# Fitting a minibinder to a plasmid stabilization protein

A protein surface that mixes greasy side chains with charged ones poses a chemical problem: a binder has to cover the former without stranding the latter away from water or a partner. Here that surface belongs to a plasmid stabilization protein from the Patescibacteria group, possibly just one domain of it, and the binder is a helical protein of 92 residues. Every structure and outcome below is a model's prediction, not a laboratory measurement.

Target: MSWRVFVASSATKFVQRLPRKDATRIKFVLEKELSRDPYAGDIKKLAGEDNVWRRRVGSYRIFFEVYPVFQEVRVFDIERRGSNTY

Starting binder: SAKEAVKKLKALKEKVKREIDKLIGKMKPEEIVKKMYEENKDEILKRFREVKAAGGPNAKNMSDEKVLKQAKSIFRWNAIEEGAAKRAKKQQ

Computed backbone of the complex, before any changes:
Amino acid sequence: MSWRVFVASSATKFVQRLPRKDATRIKFVLEKELSRDPYAGDIKKLAGEDNVWRRRVGSYRIFFEVYPVFQEVRVFDIERRGSNTY
Amino acid sequence: SAKEAVKKLKALKEKVKREIDKLIGKMKPEEIVKKMYEENKDEILKRFREVKAAGGPNAKNMSDEKVLKQAKSIFRWNAIEEGAAKRAKKQQ
């Protein structure tokens, strides 16, 4: 089963600003892993939101919506988290 | 077949996306979403029910209400890329 992945413009720009190694890893998740299975990996469903998920990739968090009937994943934000301190 | 039913539902979505693209800049995004939803909700349900009847993937546990809500979210995303953006940040 293959999912179509859409990435919001702001998230694309964020990835473009990352160090090359980090950008390569994030692009692989976006292009291969989410399209293969959006529910794989270190994921958490966000409380209070319908069909909204977060996937942890190292120090990064990928936020996305899953639309099962349409077989689409829509990534609306990517952020870097330093630690639980902030 | 299930693949054919899903293809028809996806084609409807792409048709609506093209209509949304024509309306961007001419209507407020919320008005575009409302217009597209009202004009297409019956056909969306028809195509979804065909997918479900054919045993289509990812139709399990998907109610008519859920599919319409997701379609509207996709319309909003296509109009302004704000599907869940306002709802997304639970850790800040």

At the outset, the binder's first helix meets the target's F70 and E72, a loop reaches the target's P68 and V69, and the third helix runs past the target's Y67, R74 and F76. Each step changes the template, meaning the best binder so far, and is compared with it.

## 1. What does W77F do?

The predicted effect is negative, and the template stays. The binder's W77, in the third helix, rests against the target's A8, R74, V75 and F76. With phenylalanine, the complex has no reliable modelled arrangement, so the new contacts cannot be read.

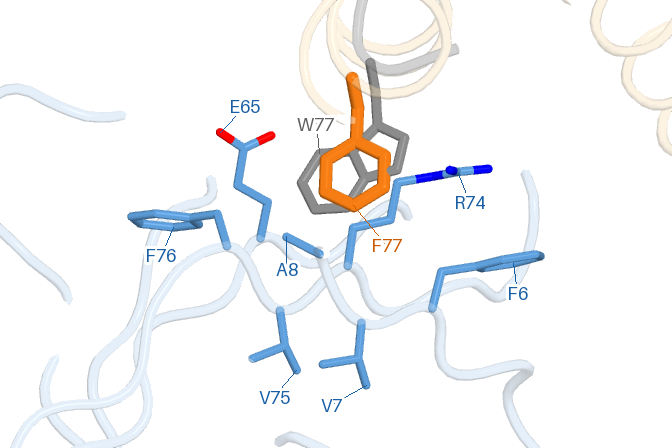
W77F beside the target's A8, R74, V75 and F76, with the old side chain gray, the new one orange and target residues blue. Throughout, dashed lines are the polar contacts of just the one model drawn; the text follows the consensus of the predictions, so the two can differ.

## 2. How does G83K/R87K/Q91R fare?

Predicted binding is about the same, and the changes are not kept. Near the end of the third helix, R87 loses its salt bridge to the target's E49, while the new R91 forms one and hydrogen bonds to the target's G48 backbone. Binder K83 finds no lasting partner. One ion pair seems simply to replace another.

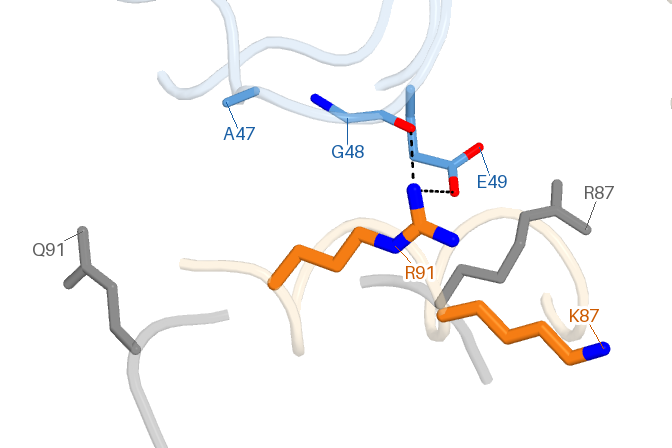
Q91R and R87K near the target's A47, G48 and E49, with the old binder laid onto the new pose.

## 3. What comes of K13Q/N61G/A84E?

This set is predicted to boost binding greatly and becomes the template. In the first helix, K13 pairs with the target's E72 but also sits near the target's positive R4 and R74. Glutamine hydrogen bonds to that E72 and still touches the target's F70, plausibly keeping a polar link without the repulsion. Binder G61 and E84 have no persistent contacts, and the old backbone hydrogen bond from position 84 to the target's E65 goes. No single change can be given the credit.

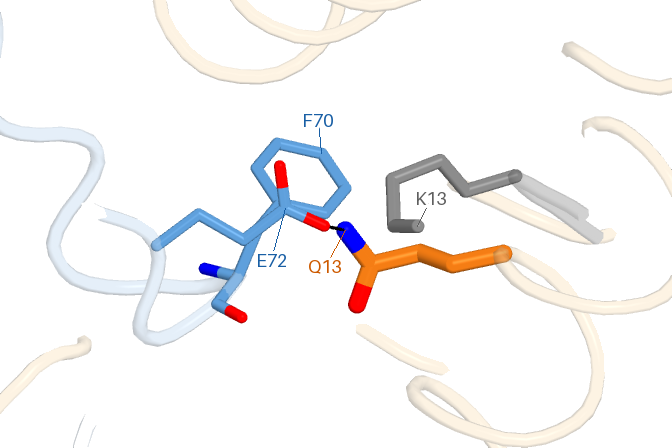
K13Q next to the target's F70 and E72.

## 4. Where does A59F/K69E/A71I lead?

The calculation strongly disfavors it, so it is dropped. The binder's F59 reaches the target's P68 and V69, but its loop neighbor N58 loses hold of that proline. In the third helix, I71 lacks alanine's contact with the target's F70, and E69 no longer grazes the target's D50. The added bulk may displace contacts that already fit.

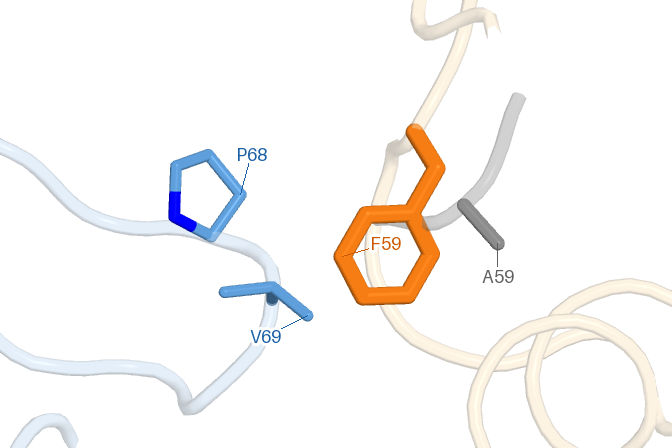
A59F against the target's P68 and V69.

## 5. What does W77F do on this template?

It is predicted to weaken binding sharply and is not kept. Phenylalanine touches the target's F6, A8, R74 and F76, as tryptophan does, and adds the target's V7, while binder L9 and V67 lose the target's V69. The local contacts hardly explain the drop, though the smaller ring may fill this patch less fully.

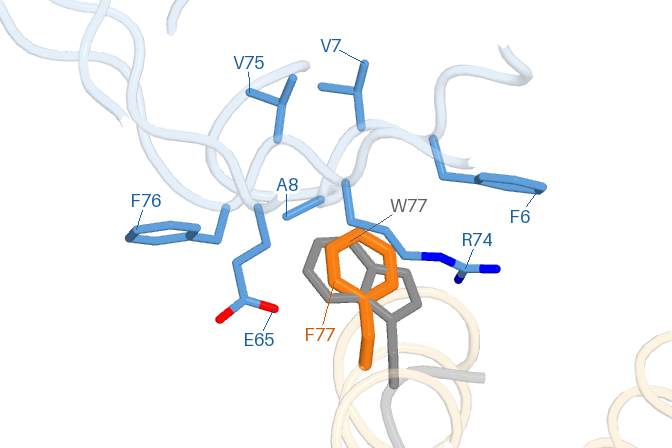
W77F among the target's F6, V7, A8, R74 and F76.

## 6. What about K10I/Q13F/A59S?

The predicted effect is strongly negative, leaving the template as it is. Binder I10 meets the target's R4, F13 keeps the target's F70 but cannot hydrogen bond to its E72, and S59, like alanine, only brushes the target's V69. The binder shifts, and its L9 and V67 leave that valine. Greasy side chains may suit this charged edge poorly.

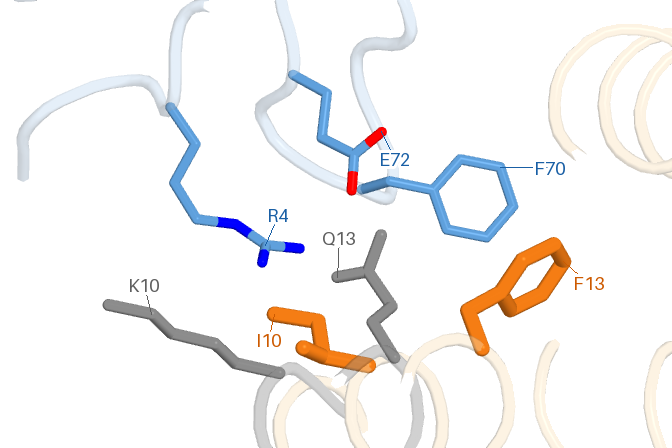
Q13F and K10I near the target's R4, F70 and E72.

## 7. What happens with V67F?

The calculation favors it, and it enters the template. Both the old and new side chains, in the third helix, lie against the target's V69 and F70, but the aromatic ring probably covers this hydrophobic pair better. Binder K66 also gains a salt bridge to the target's D50, although binder N78 loses its hydrogen bond to the target's R74.

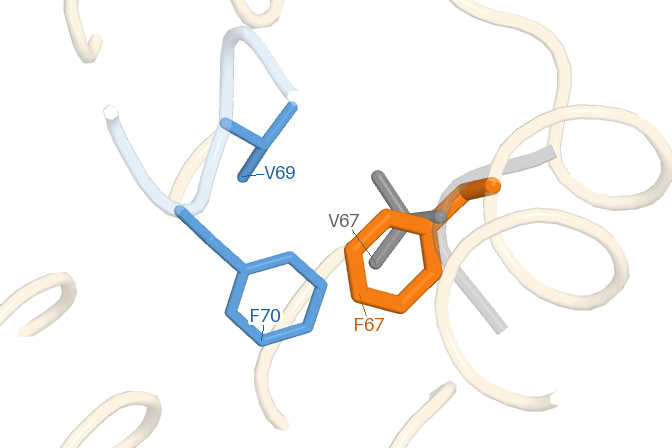
V67F beside the target's V69 and F70.

## 8. How does Q13F/Q70Y/W77F turn out?

It is predicted to diminish binding greatly and is set aside. The binder's Y70, in the third helix, keeps the target's Y67, adds its N51 and hydrogen bonds to its D50. However, binder F13 gives up the bond to the target's E72, and F77 loses the target's V7 and V75. These losses may outweigh whatever tyrosine offers.

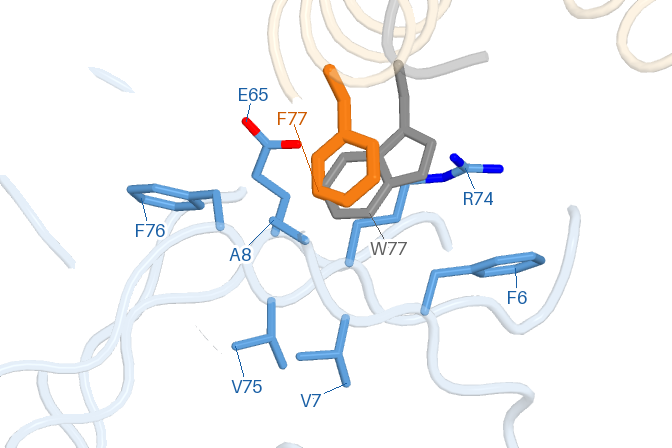
W77F with the target's F6, V7, A8, R74, V75 and F76.

## 9. What is the effect of I24V?

The prediction hardly moves, and isoleucine stays. This binder loop position has no regular contact with the target in either form, so removing a methyl group probably matters little to the interface.

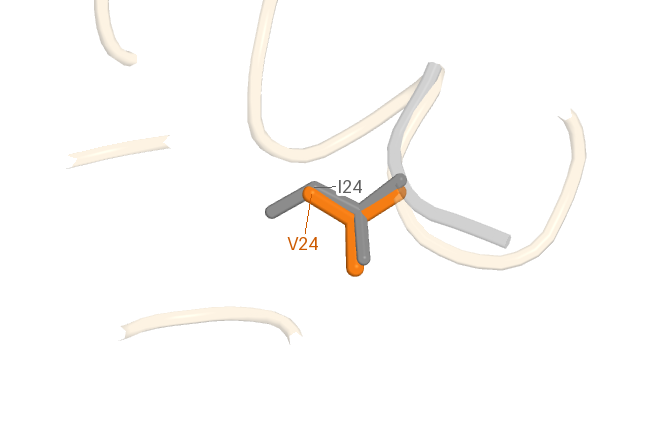
I24V, with no target residue close enough to draw.

## 10. How does Q13L compare?

Leucine is predicted to weaken binding, so glutamine remains. The contact with the target's F70 survives, but the hydrogen bond to its E72 does not, and binder salt bridges to the target's R4 and D50 also go. Since the change comes alone, it suggests that a polar tip suits this spot better than a hydrocarbon of similar size.

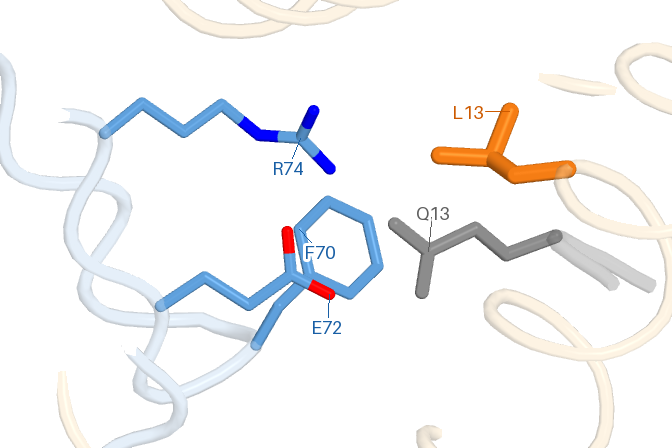
Q13L near the target's F70, E72 and R74.

## 11. What follows from K69R/S73E/E81D?

The predicted effect is neutral, and the template is unchanged. Along the third helix, R69 loses lysine's salt bridge to the target's E49, while E73 touches the target's Y67 as serine does. Binder D81 stays on the target's A8 and adds a hydrogen bond to its S9 backbone. Gains and losses may cancel.

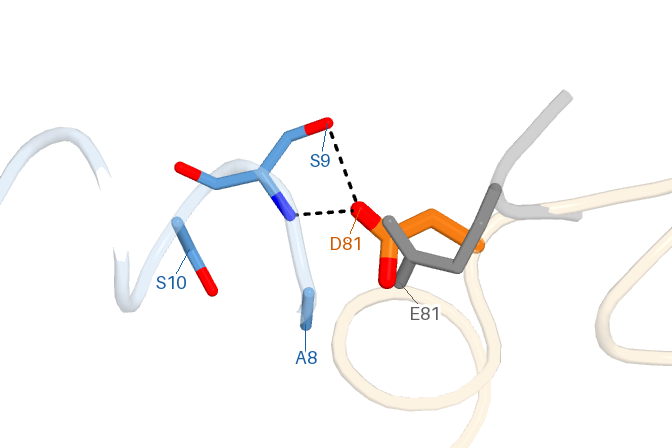
E81D beside the target's A8, S9 and S10.

## 12. What does K66N/I74W/W77M bring?

A large negative effect is predicted, and none of it is kept. Binder N66 loses the salt bridge to the target's D50. Binder W74 keeps the target's Y67 and F70 and hydrogen bonds to its E72, but M77 retains only the target's R74 from tryptophan's broad patch. A tryptophan one helical turn away apparently cannot make up for these losses.

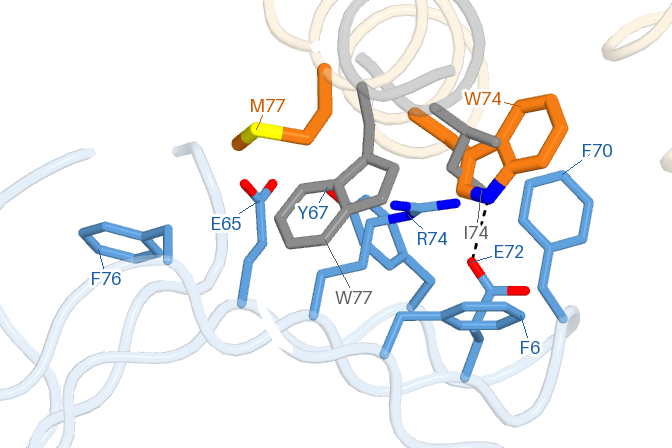
W77M and I74W among the target's F6, Y67, F70, E72, R74 and F76.

## 13. And V33T/Q70Y/E81I?

The set is heavily disfavored by the calculation and is discarded. Binder Y70 extends from the target's Y67 to its N51 and P68, I81 touches the target's A8 as glutamate does, and position 33, in the second helix, stays out of the interface. Binder I74 loses the target's R74, and W77 its V7, but these contacts do little to explain so large a fall.

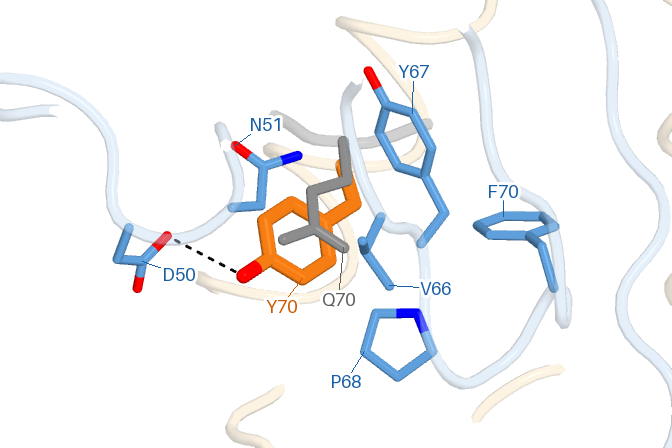
Q70Y near the target's N51, Y67 and P68.

## 14. What results from G56A/E82L?

The pair is predicted to strengthen binding and is carried forward. Neither the loop position 56 nor the helix position 82 holds a contact with the target, before or after. Binder E81 gains a hydrogen bond to the target's S9, while contacts with the target's R4, V69 and F70 are lost elsewhere. The contacts leave the gain unexplained, and an effect on the binder's own shape is only a possibility.

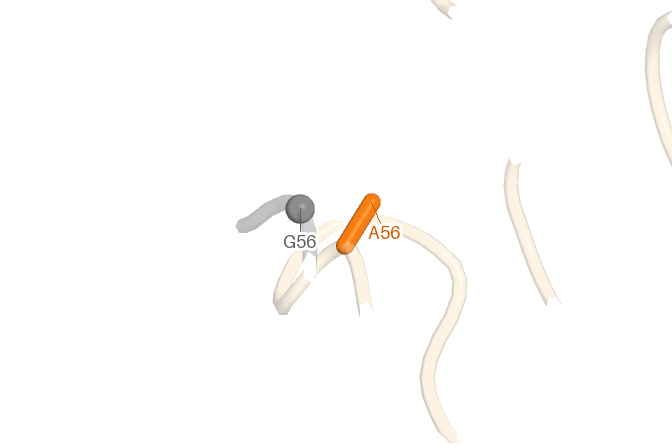
G56A, with no target residue near enough to be shown.

## 15. What does W77L do?

Predicted binding is greatly diminished, so tryptophan stays. Leucine touches only the target's Y67 and R74, leaving its F6, V7, A8, V75 and F76. Binder E81 also loses the target's A8 and S9. Hydrophobicity alone seems insufficient without the reach of a broad, flat ring.

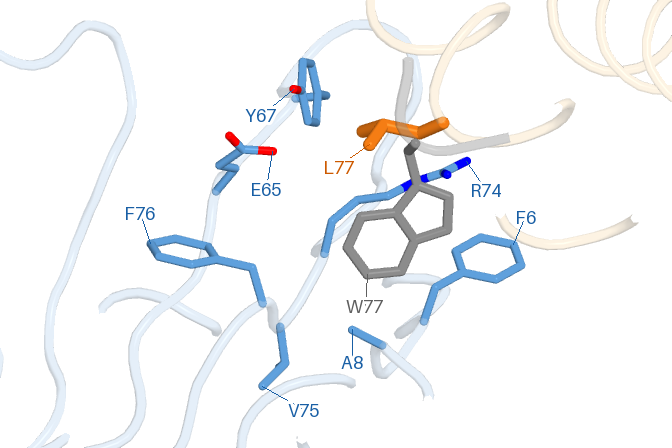
W77L amid the target's F6, A8, Y67, R74, V75 and F76.

## 16. How does V6R fare?

The calculation shows no real preference, and valine is retained. In the first helix, valine skims the target's V69 and arginine skims its M1. Binder E14 regains a salt bridge to the target's R4, while K10 comes near that same positive charge. Position 6 appears peripheral.

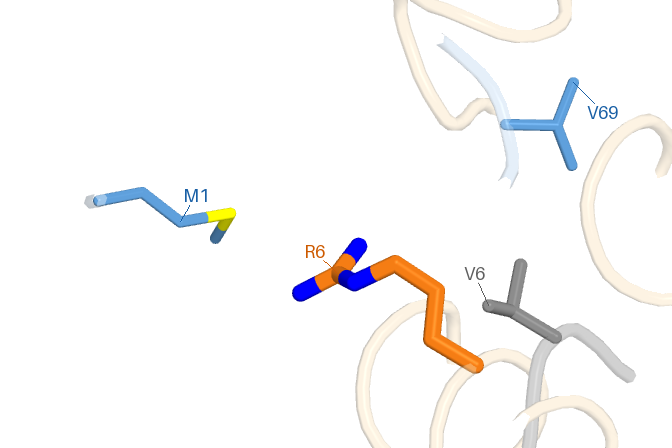
V6R near the target's M1 and V69.

## 17. What comes of V6Y/N58S/W77Q?

These changes are predicted to weaken binding severely and are left behind. Binder Y6 reaches the target's Q71, while S58 still touches the target's P68 but loses the hydrogen bond to its backbone. Binder Q77 trades tryptophan's packing for hydrogen bonds to the target's E65 and Y67, probably a poor exchange on a largely nonpolar patch.

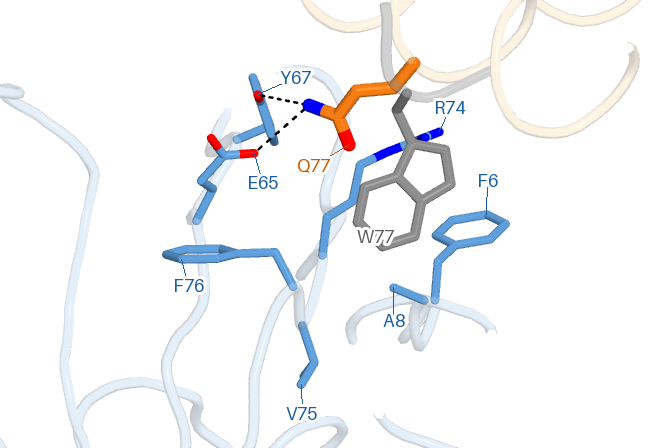
W77Q with the target's F6, A8, E65, Y67, R74 and F76.

## 18. Where does L9W/Q13Y/E84V lead?

The predicted effect is large and negative, so the template holds. Binder W9 spreads from the target's F70 to its V69, Y13 hydrogen bonds to the target's E72 and R74, and V84 only grazes the target's S9. The richer contacts do not explain the outcome, though large rings on neighboring turns may crowd the first helix, where K10 loses the target's F70.

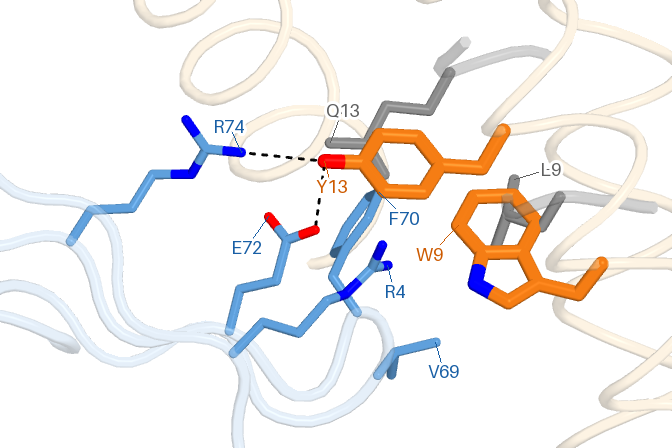
Q13Y and L9W beside the target's V69, F70, E72 and R74.

## 19. What happens with W77F/E81L?

The calculation disfavors the pair, and it is not adopted. Binder F77 touches the same target residues as tryptophan. Binder L81 keeps the target's A8 and adds its F76, but can hydrogen bond to the target's S9 only through its backbone. The smaller ring, the missing carboxylate or both may be responsible.

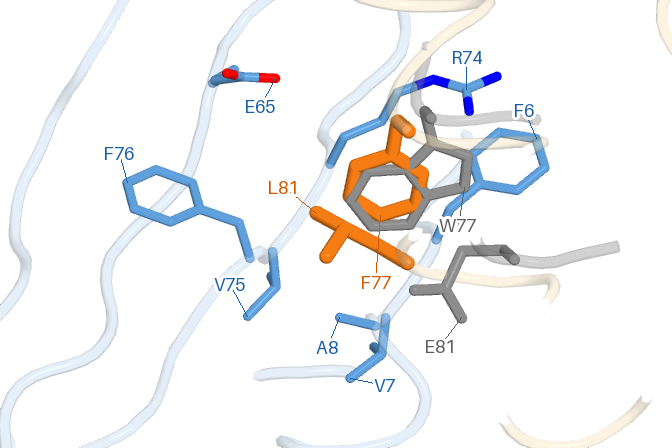
W77F and E81L near the target's F6, V7, A8, R74, V75 and F76.

## What does this target want from a binder?

The best design is the template from step 14, carrying K13Q/G56A/N61G/V67F/E82L/A84E. Its modelled interface is confident, and it is predicted to bind far more strongly than the starting binder.

Final binder: SAKEAVKKLKALQEKVKREIDKLIGKMKPEEIVKKMYEENKDEILKRFREVKAAGAPNAKGMSDEKFLKQAKSIFRWNAIELGEAKRAKKQQ

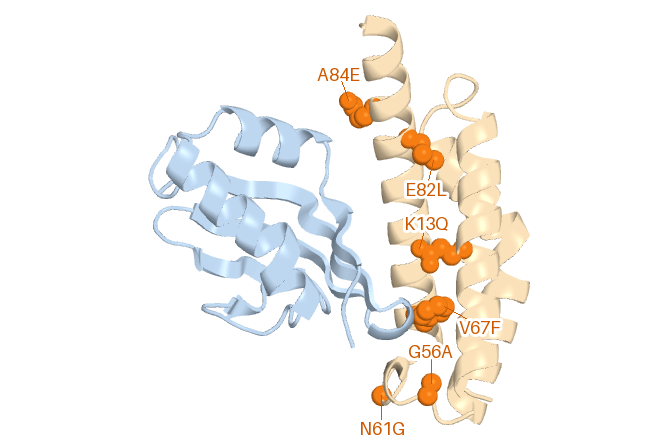
The whole final complex, with the target pale blue, the binder pale orange and side chains that differ from the start as orange spheres.

The predictions favor tryptophan at binder position 77, spread over the target's F6, V7, A8, R74, V75 and F76. Phenylalanine and leucine are each disfavored alone, as are the sets containing methionine or glutamine. They also favor a hydrophobic cover for the target's V69, F70 and Y67, with phenylalanine preferred to valine at binder position 67 and the binder's L9 and I74 alongside.

At binder position 13, beside the target's F70 and its charged neighbors, the predictions favor a modest, neutral, polar side chain. Glutamine does better than leucine, although its hydrogen bond to the target's E72 is absent from the final model. Around the rim, the favored design pairs binder N58 with the target's P68 backbone, K66 with its D50 and E81 with its S9, though none of these is tested alone.

The predictions argue against shrinking the binder's W77 and against adding bulk merely to gain contacts. Every set that puts an aromatic ring at binder position 9, 13, 59, 70 or 74 is disfavored, though the blame is always shared with other changes.